Side chains at the interface of a minibinder and a cyanobacterial nucleotidyltransferase domain

The surface this binder covers has an acidic middle, where several aspartates gather on and around the target's strands. To one side lies a hydrophobic patch of leucines and a phenylalanine. To the other, a loop bearing a histidine and two serines leads into a second, helical hydrophobic patch. The target is a nucleotidyltransferase domain-containing protein from Synechococcales, and the binder is a helical miniprotein of 79 residues.

Target sequence: MAPQSQVAAEPAQIKADAVPEDVDLIVLFGSRAKGTHAPSSDWDIGICFQHDPDQPLRLFELDTLIAPLLGCSSDSIDLVDLEHSSYLLQRVVAEDGRLLFERHPGHYLNYCSRAIRQWADWCRREQKLTHERELLKA

Starting binder sequence: MDRALRRALAVPLSDELRFEREAWRALRAVVRQLLRRYRRNPPEAARLIRELVRQVRAGFAQGGEGNREIRELLLRLAA

All the structures and changes in binding described here come from computation, with no measurement behind them.

The binder's second helix supplies most of the starting interface. Its Arg21, Arg25, Arg28 and Arg32 pair with the target's aspartates, while Leu17, Trp24, Leu27 and Val31 provide nonpolar contacts. The third helix adds contacts alongside. Each step makes one substitution in the parent sequence, meaning the best design so far, and is judged against it.

We begin with lysine in place of the binder's Val53, and the modelled interaction gets much weaker. Valine, on the third helix, rests against the target's Phe60. Lysine keeps that contact and adds a hydrogen bond to the backbone of the target's Pro56. The likely problem is that a charged group beside a hydrophobic patch gives up favorable contact with water, a cost that one hydrogen bond may not repay.

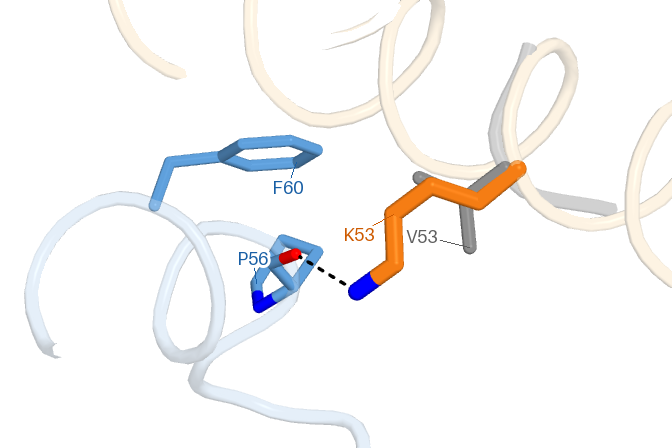
Lysine in place of Val53 near the target's Pro56 and Phe60, with the old side chain gray, the new one orange and target residues blue. The close-ups each come from a single predicted structure, whose polar contacts are dashed; a bond that most other predictions lack is treated as absent in the text.

Tyrosine in place of the binder's Glu20 is predicted to diminish binding sharply. From the second helix, the glutamate hydrogen-bonds to both the side chain and the backbone of the target's Ser86, and lies against Leu89. The variant has no reliable bound arrangement, so its contacts cannot be read. A carboxylate can accept hydrogen bonds on two oxygens, which a bulky ring with one hydroxyl probably cannot imitate.

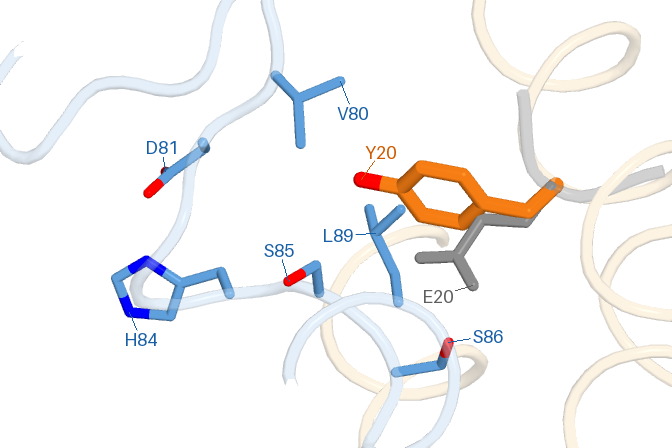
Tyrosine in place of Glu20, with the target's Val80, Asp81, His84, Ser85, Ser86 and Leu89.

Glutamate in place of the binder's Arg50, on the third helix, is predicted to be highly deleterious. Arginine lies against the target's Pro56, whereas the variant cannot be placed on the target with confidence. The substitution shortens the side chain and reverses its charge, which may be unwelcome near the target's Asp54.

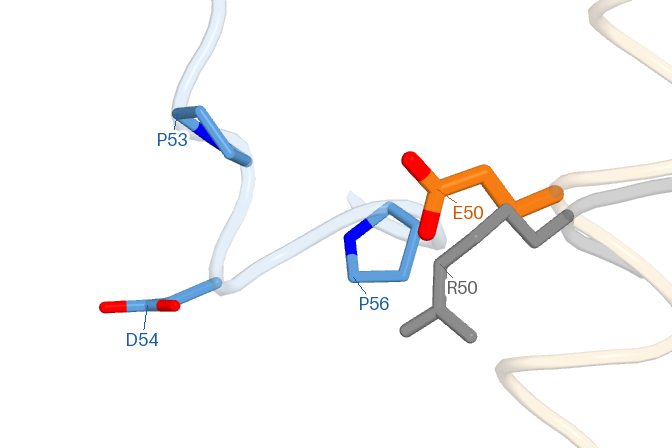
Glutamate in place of Arg50, with the target's Pro53, Asp54 and Pro56.

With tryptophan in place of the binder's Glu16, the modelled interaction becomes far weaker. This second-helix glutamate only grazes the target's Leu88. Tryptophan meets the target's Ser86, Leu88, Trp119 and Trp122, and elsewhere the binder's Leu5 and Trp24 gain contact with the target's Cys123 and Ser85, respectively. These gains do not explain the result, and they show that a larger interface need not be a better one.

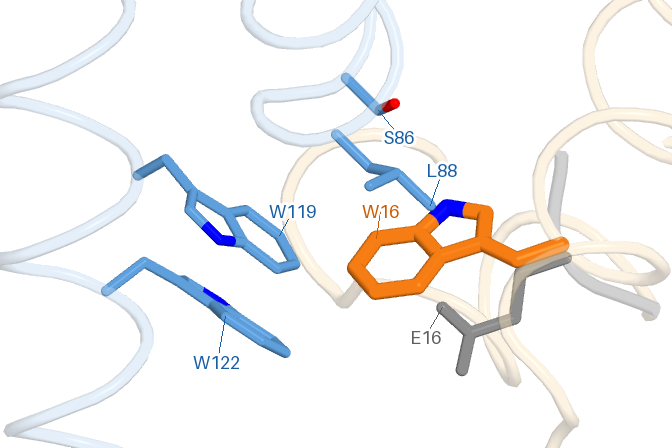
Tryptophan in place of Glu16, with the target's Ser86, Leu88, Trp119 and Trp122.

Valine in place of the binder's Leu34 is predicted to be neutral. Although the position is on the second helix, neither side chain keeps in contact with the target, so a modest change of size plausibly matters little. The parent sequence retains leucine.

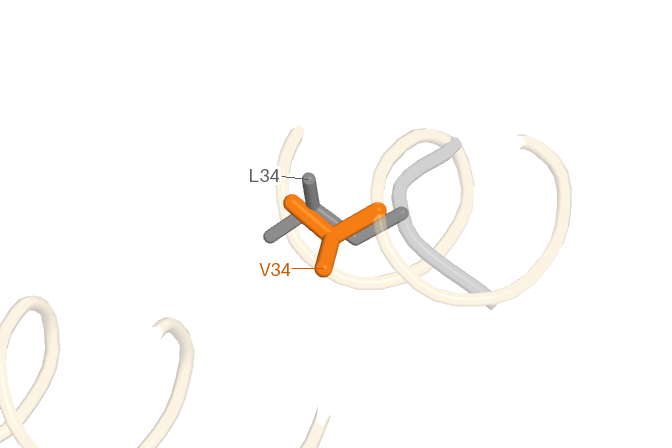
Valine in place of Leu34, with no target residue near enough to be drawn.

Threonine in place of the binder's Glu20 makes the modelled interaction much weaker. No dependable complex emerges for this variant. Threonine can form hydrogen bonds, but it is short and uncharged, and probably cannot reproduce the glutamate's hold on the target's Ser86.

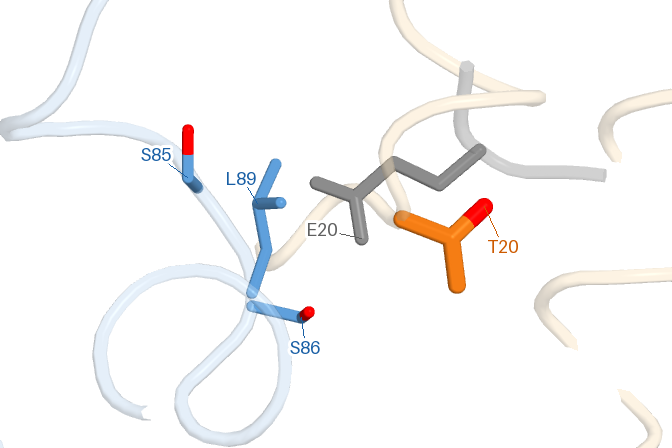
Threonine in place of Glu20, with the target's Ser85, Ser86 and Leu89.

Valine in place of the same Glu20 is predicted to diminish binding greatly. Again the binder's placement is uncertain. Valine might suit the target's Leu89, but its side chain offers Ser86 no hydrogen bond. Aromatic, small polar and small nonpolar replacements all fare alike, suggesting that the site depends on the reach and chemistry of the carboxylate.

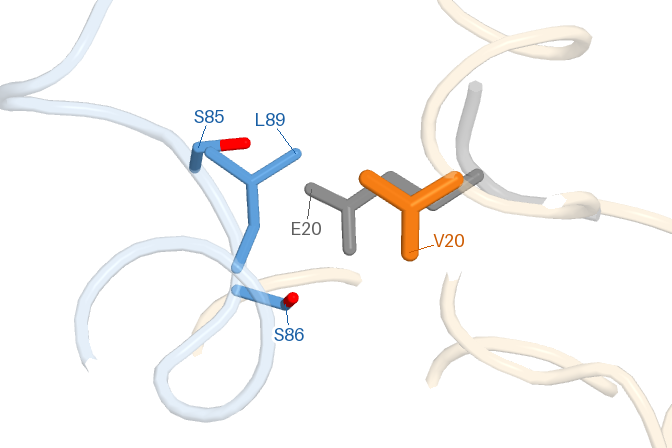
Valine in place of Glu20, with the target's Ser85, Ser86 and Leu89.

Next comes glutamate in place of the binder's Val31, which is predicted to be strongly deleterious. Valine reaches from the second helix to the target's Phe60, and the variant yields no trustworthy bound structure. Together with lysine at binder position 53, this suggests that the patch around the ring tolerates neither sign of charge.

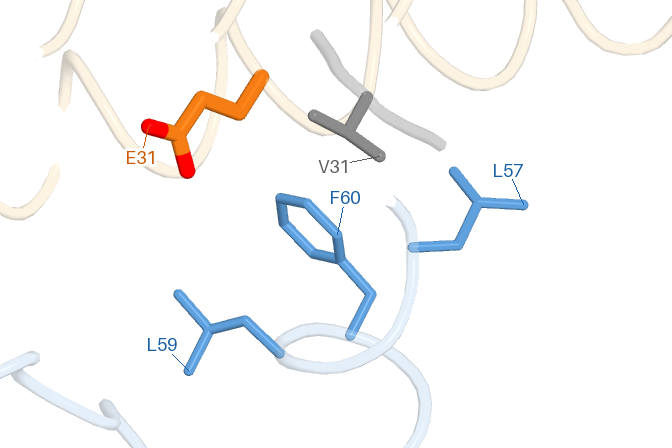
Glutamate in place of Val31, with the target's Leu57, Leu59 and Phe60.

For glutamate in place of the binder's own Phe60, the modelled interaction is far weaker. This ring, on the third helix, covers the target's Ser85. How the variant would sit is unresolved. Exchanging a broad nonpolar face for a charge probably removes useful packing, and might also disturb the binder's helical core.

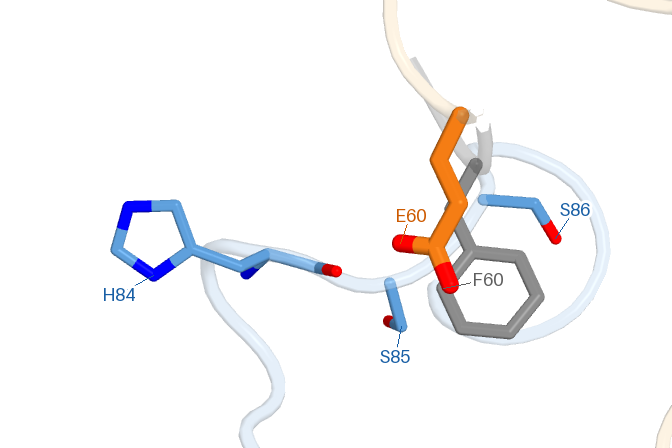
Glutamate in place of the binder's Phe60, with the variant laid onto the parent's pose beside the target's His84, Ser85 and Ser86.

Arginine in place of the binder's Glu65 is predicted to boost binding. The glutamate, on the fourth helix, has no lasting partner on the target. Arginine forms a salt bridge with the target's Glu126, though it also comes near the like charge of the target's Arg133. The new pairing appears to outweigh that repulsion, and Arg65 enters the parent sequence.

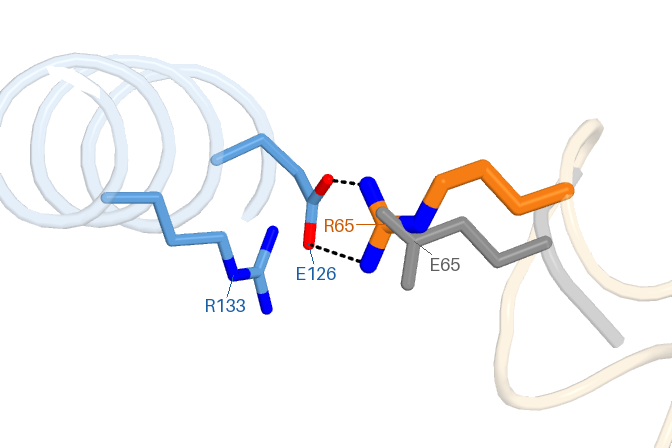
Arginine in place of Glu65, with the target's Glu126 and Arg133.

Proline in place of the binder's Gly64 leaves the modelled interaction much weaker. Glycine makes no persistent contact from this spot on the fourth helix, while proline touches the target's Trp122. Farther away, the binder's Trp24 loses contact with the target's Val80, and its Arg28 no longer packs against the target's Asp78. Proline restricts the backbone, so it may shift the binder at the expense of more central contacts.

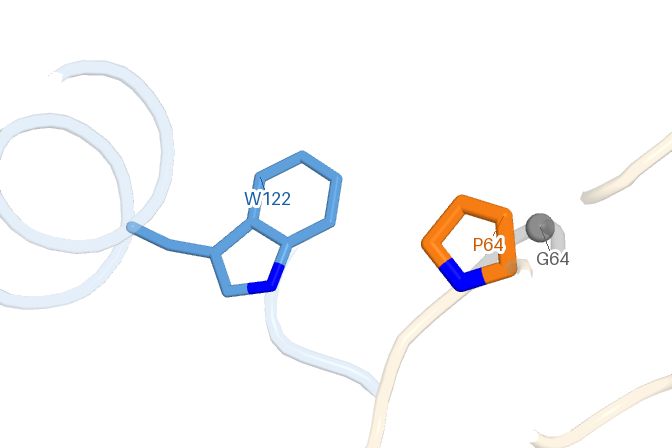
Proline in place of Gly64, with the target's Trp122.

Lysine in place of the binder's Arg28 is predicted to be beneficial. In the middle of the second helix, arginine forms salt bridges with the target's Asp63 and Asp78, hydrogen-bonds to the backbone of Leu79, and lies against Phe60. Lysine keeps only the Asp63 bridge from this set, and finds new hydrogen bonds to the backbone of the target's Ser74 and Ile77. Its compact ammonium group may fit among these oxygens better than arginine's broad, flat tip. Lys28 is carried forward along with Arg65.

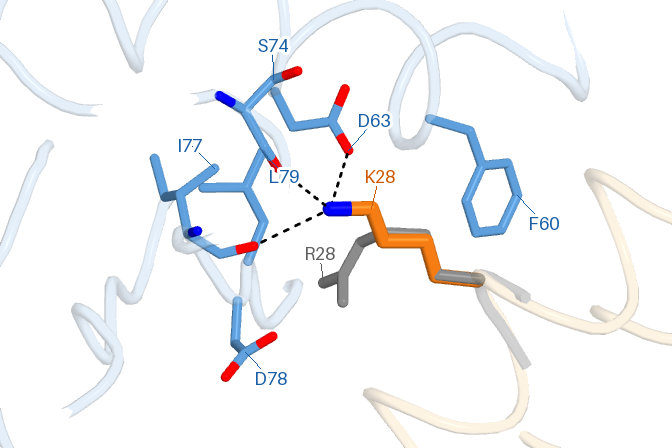
Lysine in place of Arg28, with the target's Phe60, Asp63, Ser74, Ile77, Asp78 and Leu79.

With lysine in place of the binder's Arg57, the modelled interaction is essentially unchanged. In the starting design, this third-helix arginine also bonds to the target's His51 and Asp81, but in the current parent sequence it only leans on His84. Lysine keeps that contact and adds packing and a salt bridge with Asp81. The bridge brings no evident gain, hinting that charge matters little here, and the substitution is not kept.

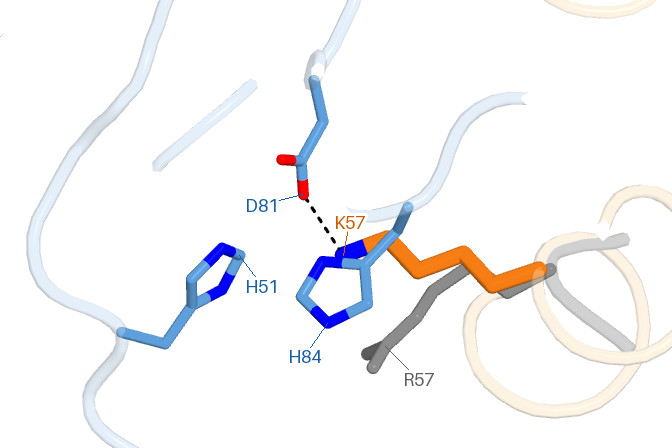
Lysine in place of Arg57, with the target's His51, Asp81 and His84.

When phenylalanine goes in place of that same Arg57, the modelled interaction gets stronger. Like arginine, it lies against the target's His84, while the binder's Trp24 loses its contact with the target's Leu59. The contacts alone do not account for the gain. Possibly a rigid, uncharged ring covers histidine at less cost than either flexible, charged side chain. Phe57 joins Lys28 and Arg65 in the parent sequence.

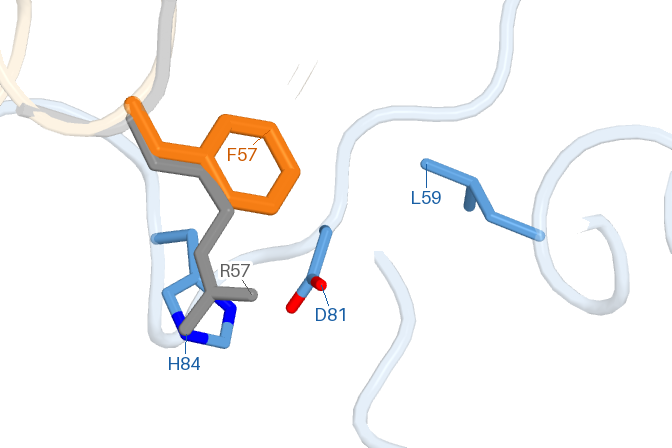
Phenylalanine in place of Arg57, with the target's Leu59, Asp81 and His84.

Isoleucine in place of the binder's Leu17 is predicted to diminish binding. Both isomers reach from the second helix to the target's Leu88, Leu89 and Val92. The variant even restores contact between the binder's Trp24 and the target's Leu59, and a salt bridge between the binder's Arg25 and the target's Asp42. The cause may be finer than a set of contacts can show, since isoleucine branches closer to the backbone and suits a helix less well.

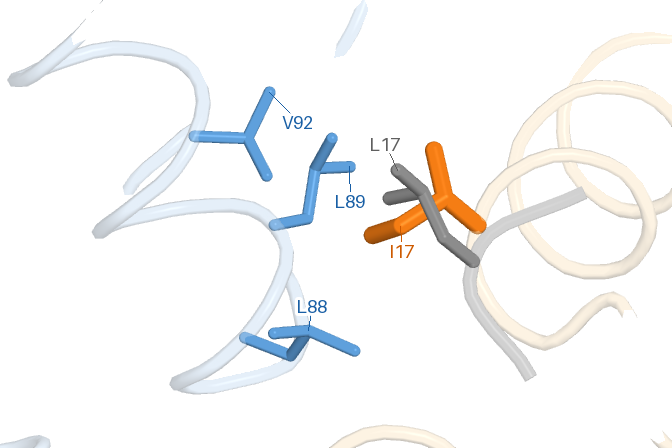
Isoleucine in place of Leu17, with the target's Leu88, Leu89 and Val92.

Arginine in place of the binder's Glu16 is predicted to be severely deleterious. Glutamate skims the target's Leu88, and arginine only brushes Leu88 and Trp122, while the binder's Trp24 regains the target's Leu59. Little here explains so large a change. Arginine and tryptophan both add bulk and remove a negative charge, and either feature could be responsible.

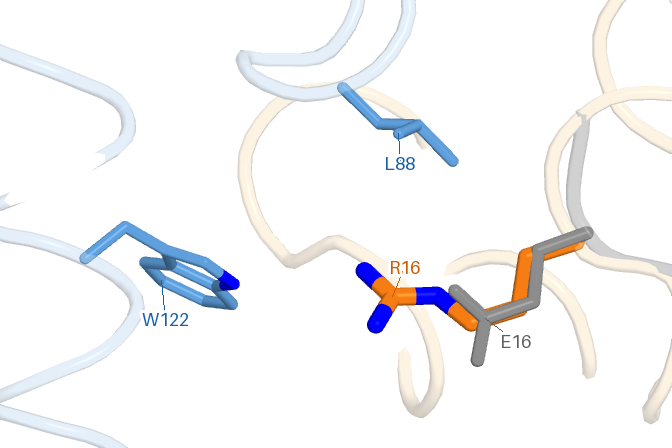
Arginine in place of Glu16, with the target's Leu88 and Trp122.

Leucine in place of the binder's Lys28 weakens the modelled interaction greatly. In the current parent sequence, lysine pairs with the target's Asp63 and hydrogen-bonds to the backbone of Ile77. Leucine holds no stable contact, and the binder settles in a different pose. This suggests that the charged group helps fix the position of the whole binder.

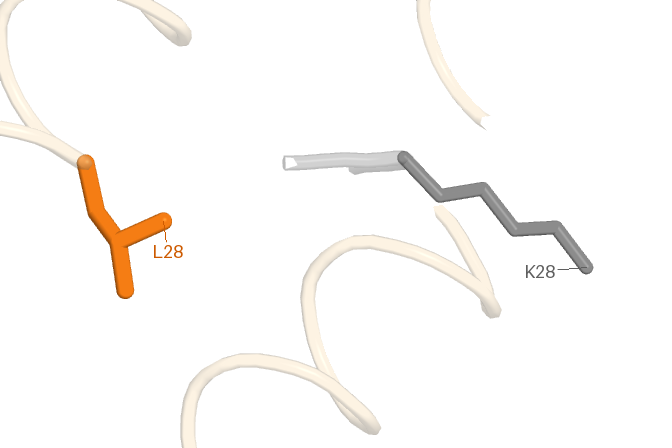
Leucine in place of Lys28, with the old binder laid onto the new pose and no target residue near enough to be drawn.

Methionine in place of the binder's Lys28 is predicted to diminish binding steeply, and no credible bound arrangement is found. Methionine approaches lysine in length and flexibility, but cannot pair with the target's Asp63 or donate a hydrogen bond to Ile77. Across the four side chains seen here, positive charge appears to be the requirement, with shape deciding between lysine and arginine.

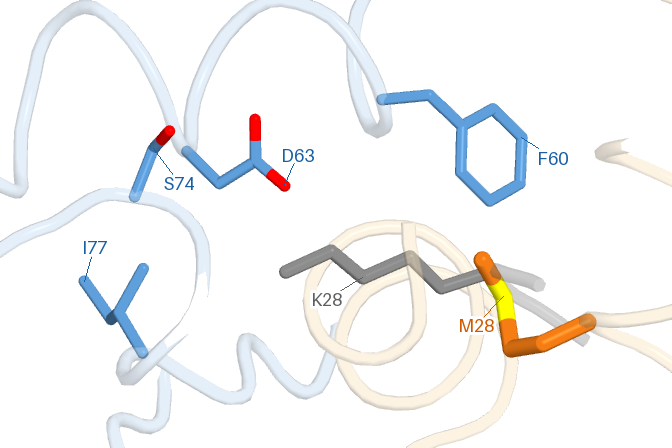
Methionine in place of Lys28, with the variant laid onto the parent's pose beside the target's Phe60, Asp63, Ser74 and Ile77.

With alanine in place of the binder's Gly63, the modelled interaction gets far weaker. This loop glycine scarcely meets the target's Trp122, whereas alanine presses against it. The binder's Trp24 trades the target's Ser85 for Leu59, its Lys28 loses the hydrogen bond to the target's Ile77, and its Arg32 loses the bridge to the target's Asp63. As with proline next door, a glycine replacement may shift the binder enough to loosen distant contacts.

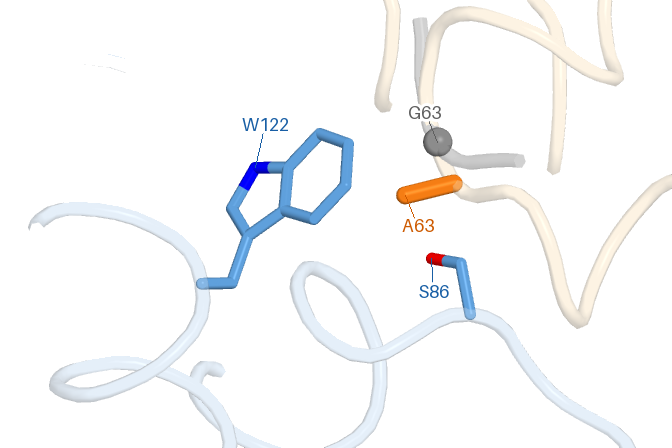
Alanine in place of the binder's Gly63, with the target's Ser86 and Trp122.

The best design overall therefore carries lysine in place of Arg28, phenylalanine in place of Arg57 and arginine in place of Glu65. Its modelled interaction is much stronger than that of the starting design, and its interface is predicted with confidence.

Final binder sequence: MDRALRRALAVPLSDELRFEREAWRALKAVVRQLLRRYRRNPPEAARLIRELVRQVFAGFAQGGRGNREIRELLLRLAA

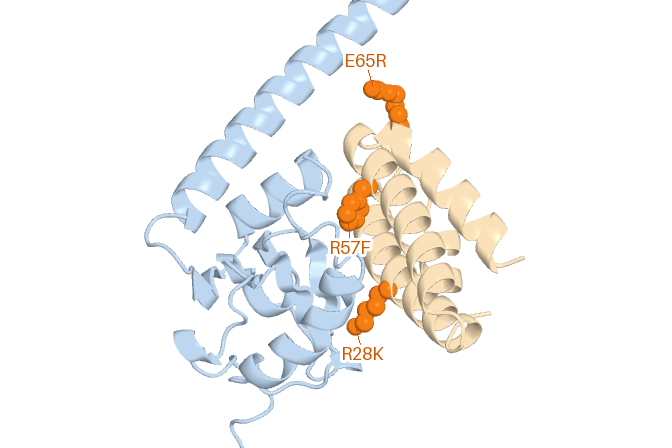
The whole final complex, with the target pale blue, the binder pale orange and the side chains that differ from the start as orange spheres.

Across the acidic middle of this target, the predictions favor positive side chains. Binder position 28 does best with lysine, which engages the target's Asp63 and the backbone of Ile77. The binder's Arg21, Arg25 and Arg32 serve the target's Asp44, Asp78 and Asp63, and its Trp24 covers Val80, Asp81 and Ser85, although these binder positions are never varied. At the rim, arginine at binder position 65 adds a bridge to the target's Glu126.

On the flanks, the predictions favor nonpolar side chains: the binder's Leu27, Val31 and Val53 around the target's Phe60, and leucine rather than isoleucine at binder position 17 against the target's Leu88, Leu89 and Val92. The target's histidine and serine loop is best met by phenylalanines at binder positions 57 and 60, with glutamate at 20 to hydrogen-bond to Ser86.

The changes to avoid, on these predictions, are charges at binder positions 31 and 53, glutamate at 50 or 60, loss of the charge at 20 or 28, and tryptophan or arginine at 16. The binder's Gly63 and Gly64 are best kept, since the replacements tried gain contact with the target's Trp122 while losing contacts at the center of the interface.